The target is an HK97 gp10 family phage protein from Veillonellaceae.

Target sequence: MKIEEFMAKLDHMAKTFPTESEAALETGARRMRKALVENSPIGKNQNSKQRISKNWKVSYDYRGNESVAKIRNTSPHYHLVERGHKIVDSKGNAKGFRQGTFFTKHTINTEGPIIKTLMAKKFYRLVKDKL

Starting binder sequence: SVAQETAALLKSSIKLKRSNPGLTAEELYKVFMSRFKQMFPEVADDEEGGGKKEEEEEEELEEEEEEEEEEEEEEQ

Computed backbone of the complex, before any changes:
């Protein structure tokens, strides 16, 4: 391959990479959300709208290579289950404590490296296929 | 992030050619790919076929998202 042709391909790839990185971010965020759904605890007294597993929302701030995916849970039960909580009476007196599960922290710790590897492999294949 | 590091590598490879006008396309490609593998050693195991699995996972995830949105609308 001629150097001028290679440099044109490299320049084109650098110009289109922000779009590719946004697509890869979406794939990674969806995988993380799926893992969070699968690892969400299910309370037997929760209705379907308030279930932790049904309240994972993803939003994106698209900034090319600096894009961010934000995954949050809108269930009113989420913080109580994840972090644990004091059981208090109506006067605020402590009645006990329920230890948190930290299922979100655990899921991120296990899935984060996997998703990072997934994205790196997607970009490696992109480069290898087009250069 | 992975995206930022990859973008920086692309730009640095362009600058490397400017600093070394005698570099051939093959030499620059080898330097680029070597640096990519240094940043992300995990890609060394990447063989053909991974793209199909990733595409199937992406489609499945999109389907689940649509299903949840439909349930929300029906309840409202």
């Amino acid at each position: 391959m001629k150097i001028e042709e290679f440099m044109a391909k490299l320049d084109h790839m650098a110009k289109t990479f922000p779009t590719e990185s946004e697509a890869a971010l979406e794939t990674g965020a969806r995988r993380m959300r799926k893992a969070l759904v699968e690892n969400s605890p299910i309370g037997k007294n929760q209705n379907s709208k308030q279930r932790i597993s049904k309240n994972w929302k993803v939003s994106y701030d698209y900034r090319g290579n600096e894009s961010v995916a934000k995954i949050r849970n809108t269930s009113p039960h989420y913080h109580l289950v994840e972090r644990g909580h004091k059981i208090v009476d109506s006067k605020g007196n402590a009645k006990g404590f329920r230890q948190g599960t930290f299922f979100t922290k655990h899921t991120i710790n296990t899935e984060g490296p996997i998703i990072k590897t997934l994205m790196a492999k997607k970009f490696y294949r992109l480069v290898k296929d087009k250069l | 992030s992975v995206a930022q590091e990859t973008a920086a590598l692309l730009k640095s490879s362009i600058k490397l050619k400017r600093s070394n006008p005698g570099l051939t396309a093959e030499e620059l490609y080898k330097v680029f790919m070597s640096r990519f593998k240094q940043m992300f050693p995990e890609v060394a195991d990447d063989e053909e076929g991974g793209g199909k699995k990733e595409e199937e996972e992406e489609e499945e995830l999109e389907e689940e998202e649509e299903e949840e949105e439909e349930e929300e609308e029906e309840e409202q």

All structures and binding outcomes here are computed predictions, not measurements.

## Variant 1

Q: Which way does predicted binding move with the binder replacements I14T/E42Y/L61E?

A: Downward. In the starting design, binder I14 rests against target M7 and L10, E42 against target T117, and L61 against target R30, R31 and K34. The variant cannot be placed reliably. Losing two hydrophobic side chains may matter, but no replacement is tested alone.

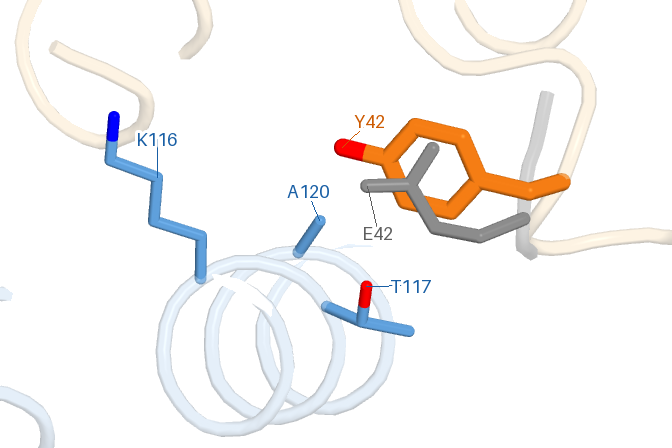
E42Y, with the old side chain gray, the new one orange, and target K116, T117 and A120 blue. Throughout, dashed lines are the polar contacts of just the one model drawn; a bond that most other predictions lack is treated as absent in the text.

## Variant 2

Q: Relative to the starting design, is I14M/F36D predicted to bind more tightly or more loosely?

A: More loosely, with no dependable structure. Methionine keeps binder position 14 hydrophobic, but aspartate puts a charge where helix 2's F36 meets target F123 and Y124. Burying a charge among aromatic rings is probably costly.

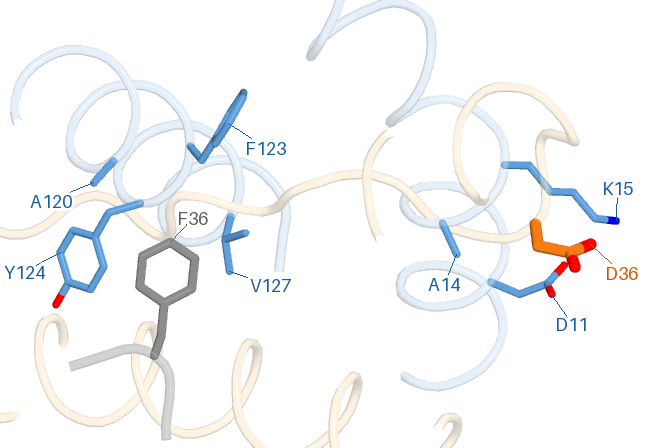
F36D, overlaid on the earlier pose, with target residues including F123, Y124 and V127.

## Variant 3

Q: Is F32Y/E71D expected to bind worse than the starting design?

A: No, they're comparable, and the starting design is kept. In helix 2, binder Y32 retains the phenylalanine's contact with target V127 but not L131. In helix 4, the shorter D71 loses the salt bridge to target K54. Elsewhere, binder L10 leaves target M13, while new contacts with target F17, K116 and A120 may compensate.

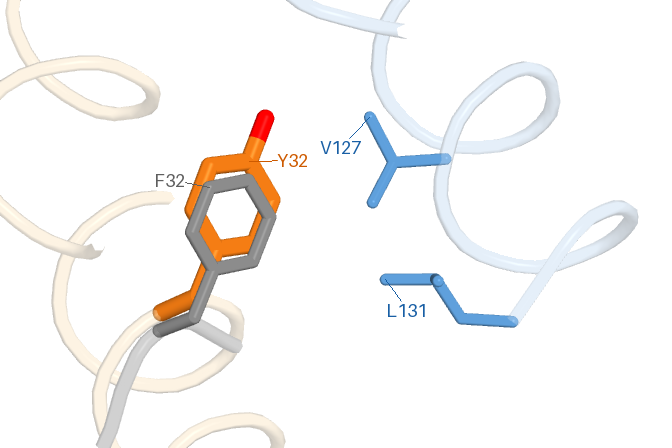
F32Y with target V127 and L131.

## Variant 4

Q: Is S13D/E75T tolerated without loss of predicted affinity?

A: No, predicted affinity falls. Binder S13 originally grazes target L10, and binder E75 hydrogen-bonds to target S48. Aspartate may be unwelcome beside a leucine, but the variant's placement is too uncertain to establish a cause.

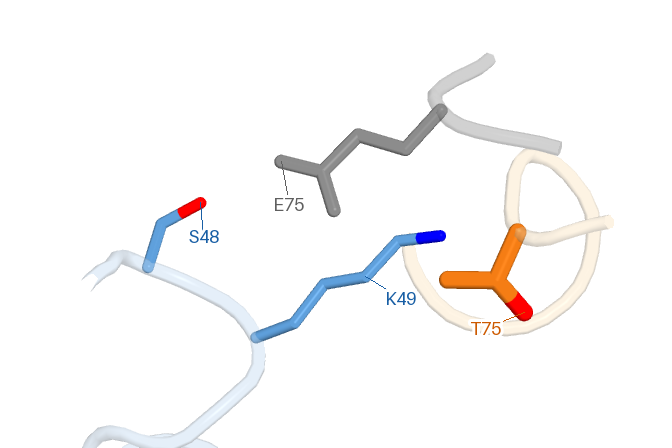
E75T, overlaid on the earlier pose, with target S48 and K49.

## Variant 5

Q: What is your best estimate: does L28W/Y29M strengthen, weaken or preserve binding?

A: Weakens it, by this prediction. Binder L28 and Y29, in helix 2, both lie against target F6, and the tyrosine also reaches target L131. Tryptophan might crowd this patch, though no trustworthy structure shows the new contacts.

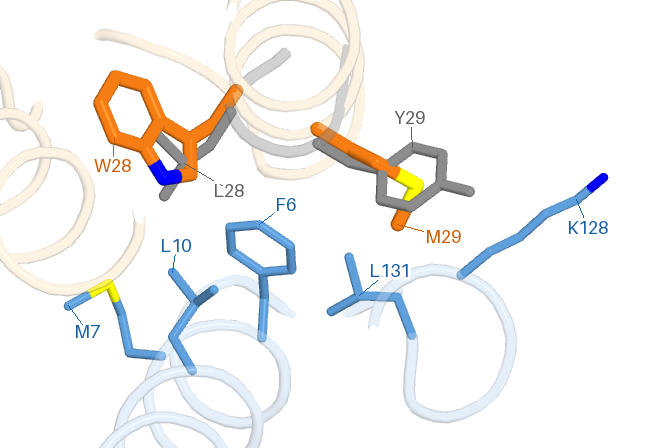
L28W/Y29M with target F6, M7, L10, K128 and L131.

## Variant 6

Q: So if I introduce F36R/E47M/E71T, does modelled binding go down?

A: Yes, it drops, and the binder's placement becomes uncertain. Binder E47 has no consistent contact to lose, while E71 pairs with target K54 and F36 meets target F123 and Y124. Both charges have now fared poorly at binder position 36, suggesting a hydrophobic preference, although other replacements accompany each.

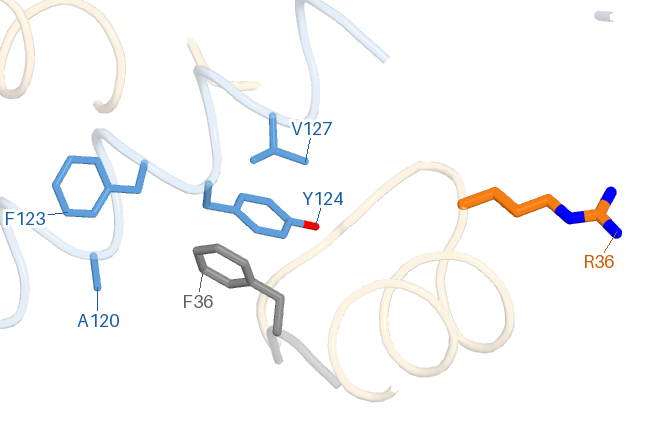
F36R, overlaid on the earlier pose, with target A120, F123, Y124 and V127.

## Variant 7

Q: In which direction does computed binding move with D46E/E65L?

A: Sharply upward, making this the best design so far, and both replacements carry forward. In helix 3, binder D46 touches only target K121. Glutamate, one carbon longer, also reaches target Y124 and forms a salt bridge with R125. In helix 4, binder position 65 trades its salt bridge with target R30 for packing against R30 and K34, plausibly along their hydrocarbon stems.

Binder D45 and E58 gain salt bridges to target K121 and R125, while binder E57 and E68 lose theirs to target R31 and R33. Either replacement, or both, could drive the gain.

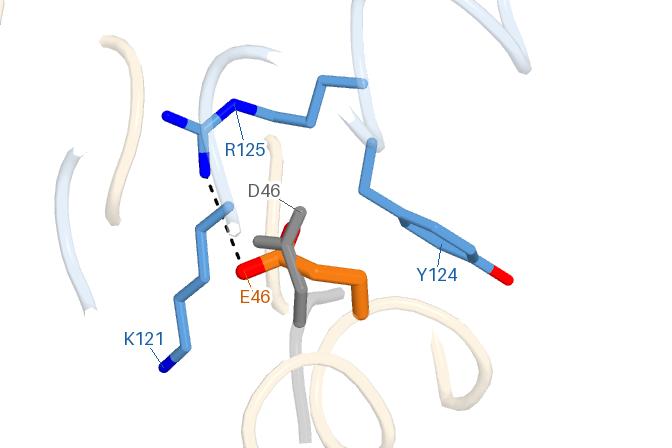
D46E with target K121, Y124 and R125.

## Variant 8

Q: Compared with the best design so far, is A3V/L28K/E42D a tighter or looser binder in the prediction?

A: Much looser, with no reliable arrangement. Binder A3, L28 and E42 previously contact target F123, F6 and T117, respectively. Valine may be too bulky, or lysine too polar beside a phenylalanine, but their effects cannot be separated.

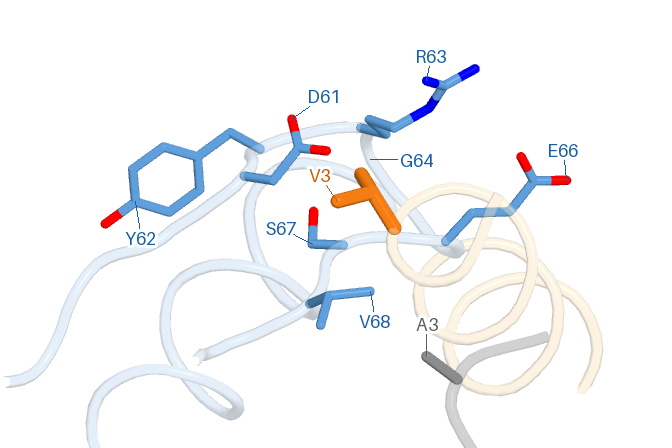
A3V, overlaid on the earlier pose, with target residues including G64, E66 and S67.

## Variant 9

Q: Is M33I/E42N/L61G predicted to bind worse than the best design so far?

A: Yes, far worse. Binder M33 lies against target Y124 and K128, E42 touches target T117, and L61 now only brushes target R31 and K34. The new contacts are uncertain. Isoleucine may lack methionine's reach, and glycine may destabilize helix 4.

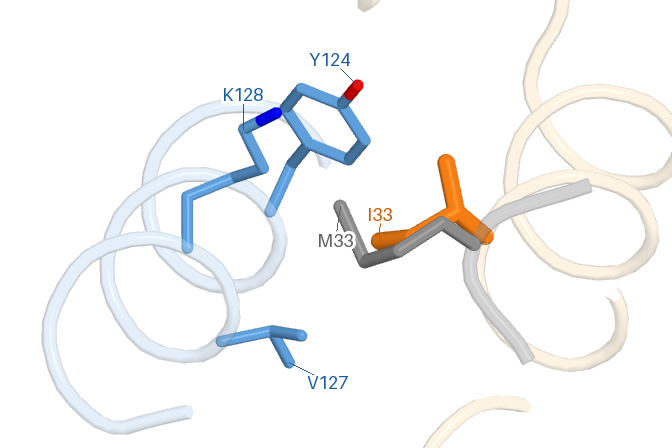
M33I with target Y124, V127 and K128.

## Variant 10

Q: Can the binder take K37I/E46R without losing computed affinity?

A: No, the computed loss is large. Binder position 37 touches target Y124 either way. Binder R46, however, only skims target K121, giving up glutamate's contact with Y124 and its salt bridge to R125. Binder D45 also loses its bridge to target K121. Placing a positive charge against this basic patch is the likely problem.

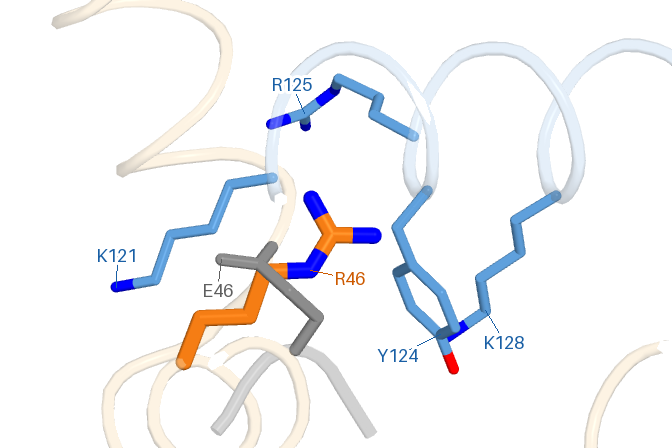
E46R with target K121, Y124, R125 and K128.

## Variant 11

Q: Would you estimate that E54N/E72R strengthens, weakens or preserves binding?

A: It is predicted to weaken it. Binder E54 and E72, in helix 4, form salt bridges with target K121 and R33, whereas neither new residue holds a lasting contact. The bridge from binder E46 to target R125 also disappears. Less negative charge seems to suit this surface poorly.

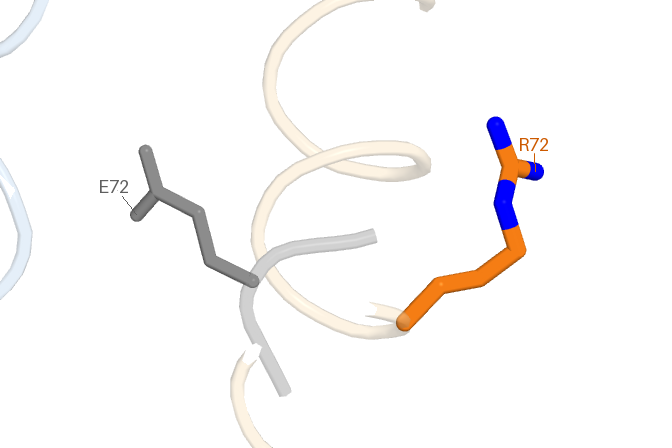
E72R, with the old binder overlaid on the new pose and no target residue near enough to draw.

## Variant 12

Q: If I introduce I14Y/L65W, does predicted binding fall?

A: Yes, steeply. Binder I14 sits against target M7 and L10, but tyrosine hardly reaches M7. Binder W65 keeps target R30 and exchanges K34 for R33. Despite new contacts elsewhere with target I3 and L10, binder E62 loses target T27 and K122. The larger rings may shift the fit.

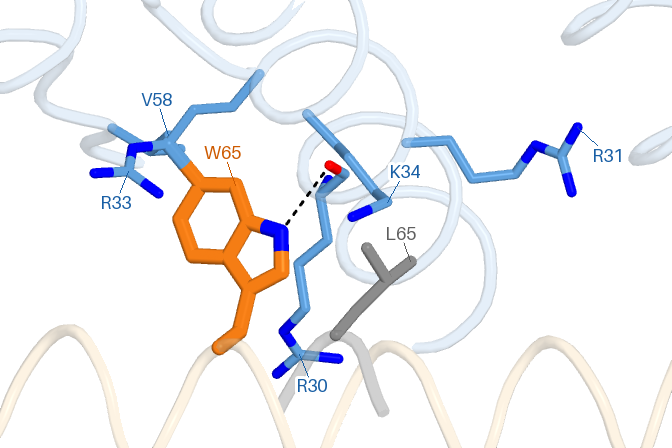
L65W with target R30, R31, R33, K34 and V58.

## Variant 13

Q: Where does modelled binding go with M33S/E47F?

A: Far downward. In the best design so far, binder M33 and E47 both touch target Y124, and the methionine also meets target K128. Small, polar serine could leave a gap, but without a credible structure this remains conjecture.

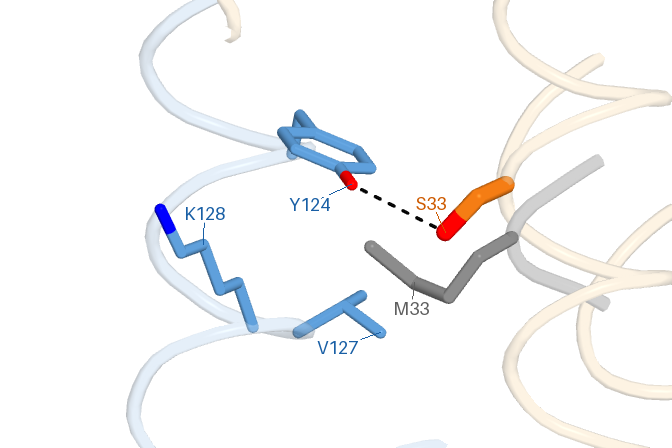
M33S with target Y124, V127 and K128.

## Variant 14

Q: Is A3L/E54I expected to be a tighter or looser binder than the best design so far?

A: Far looser, and its placement is unresolved. Binder A3, in helix 1, sits against target F123, while binder E54 pairs with target K121. Isoleucine cannot make that salt bridge, and leucine, like valine earlier, may overfill the alanine's space.

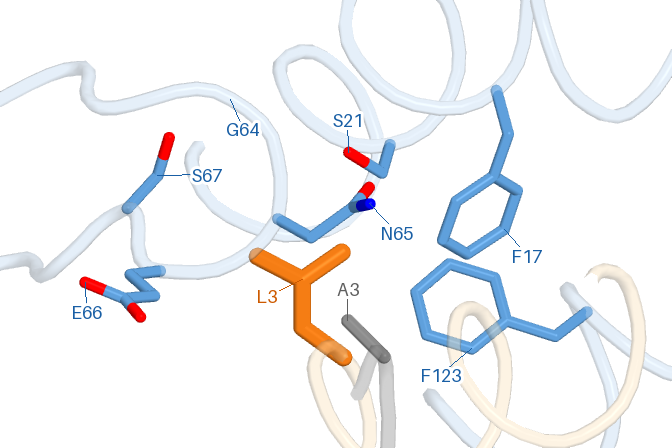
A3L with target residues including F17, N65 and F123.

## Variant 15

Q: Is Y29R/F32L/E75N predicted to bind worse than the best design so far?

A: No, it's better, and all three replacements carry forward. Binder R29 keeps the tyrosine's contact with target F6 and, instead of packing against L131, hydrogen-bonds to the backbone of target K128 and L131. Arginine's long stem and hydrogen-donating tip plausibly suit this end of the target chain.

Binder L32 retains target V127 but loses L131, and binder N75 gives up a salt bridge to target K54. Binder E46 adds a backbone hydrogen bond with target K128. No single replacement can be credited.

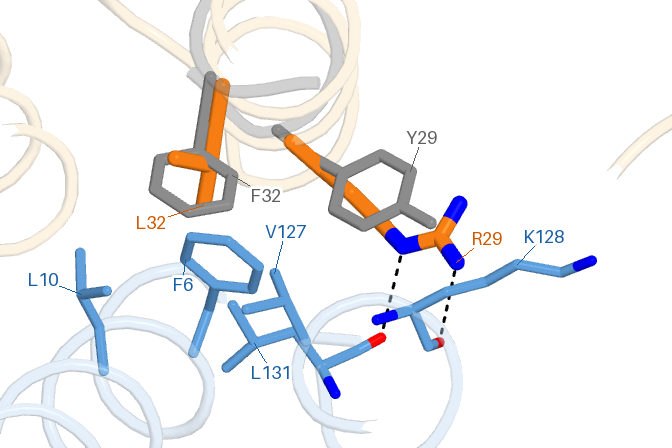
Y29R/F32L with target F6, L10, V127, K128 and L131.

## Variant 16

Q: Is K17Y/E55Q tolerated without loss of predicted affinity?

A: Yes, predicted affinity even improves, and both replacements are kept. Binder position 17, in helix 1, still contacts target I3 and M7, which may prefer a ring to a charged lysine. E55Q, in helix 4, sacrifices a salt bridge with target R125 but removes a negative charge close to target D129. Either change could help.

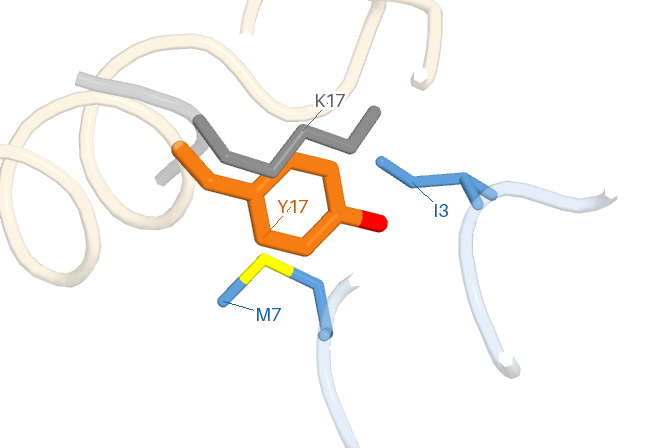
K17Y with target I3 and M7.

## Variant 17

Q: By your best estimate, does L28H/F40Y/E66M strengthen, weaken or preserve binding?

A: Weakens it, as computed. Binder H28 keeps target F6 and adds I3, binder loop residue Y40 keeps target A120, and binder M66 settles against target R30, which glutamate only grazed. These contacts don't explain the decline, though added polarity at binder positions 28 and 40 may contribute.

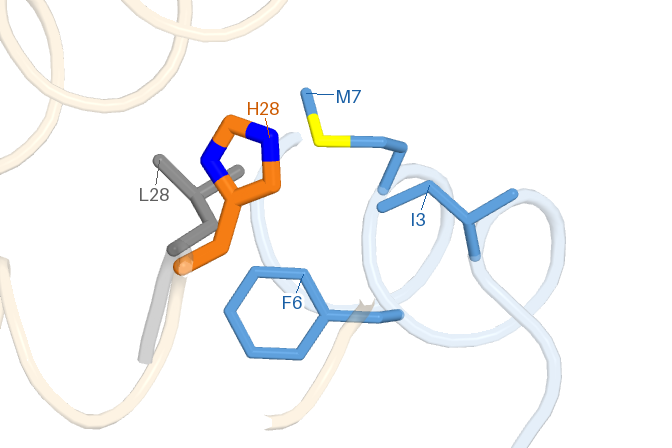
L28H with target I3, F6 and M7.

## What the target wants

The overall best design is variant 16, carrying K17Y/Y29R/F32L/D46E/E55Q/E65L/E75N. It is predicted to bind far better than the start, with a confidently modelled interface.

Its sequence: SVAQETAALLKSSIKLYRSNPGLTAEELRKVLMSRFKQMFPEVADEEEGGGKKEQEEEEELEEELEEEEEEEEENQ

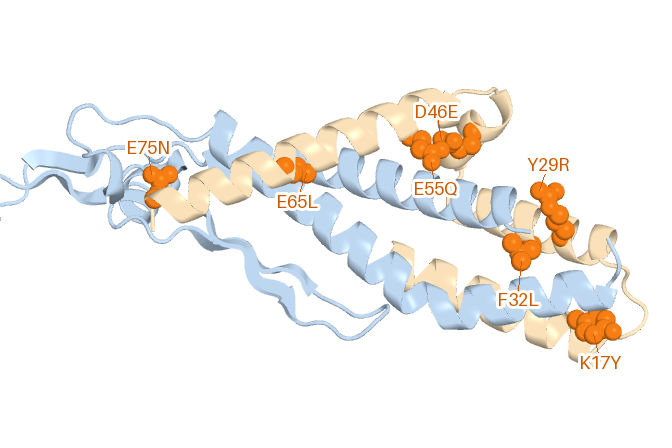
The final complex, with the target pale blue, the binder pale orange and the side chains that differ from the start as orange spheres.

The predictions favor a largely hydrophobic face on binder helices 1 and 2. Binder L10, I14, Y17 and L28 cover target I3, F6, M7, L10 and F17, while binder L32, M33 and F36 cover target F123, Y124 and V127. Binder position 3 appears to suit a small side chain, and position 29 a long one that can hydrogen-bond to the target's terminal backbone.

Alongside this face, they favor acids opposite the target's basic residues. Binder D45 and E54 pair with target K121, binder E46 and E58 with target R125, and binder E72 with target R33. Leucine at binder position 65 fits among target R30, R31 and K34.

Because the replacements come in groups, advice on individual positions is inferred. The predictions argue against charge at binder position 36, positive charge at 46 or 72, loss of the acid at 54, extra bulk at 3 or 65, and the tested departures from I14, L28 and M33.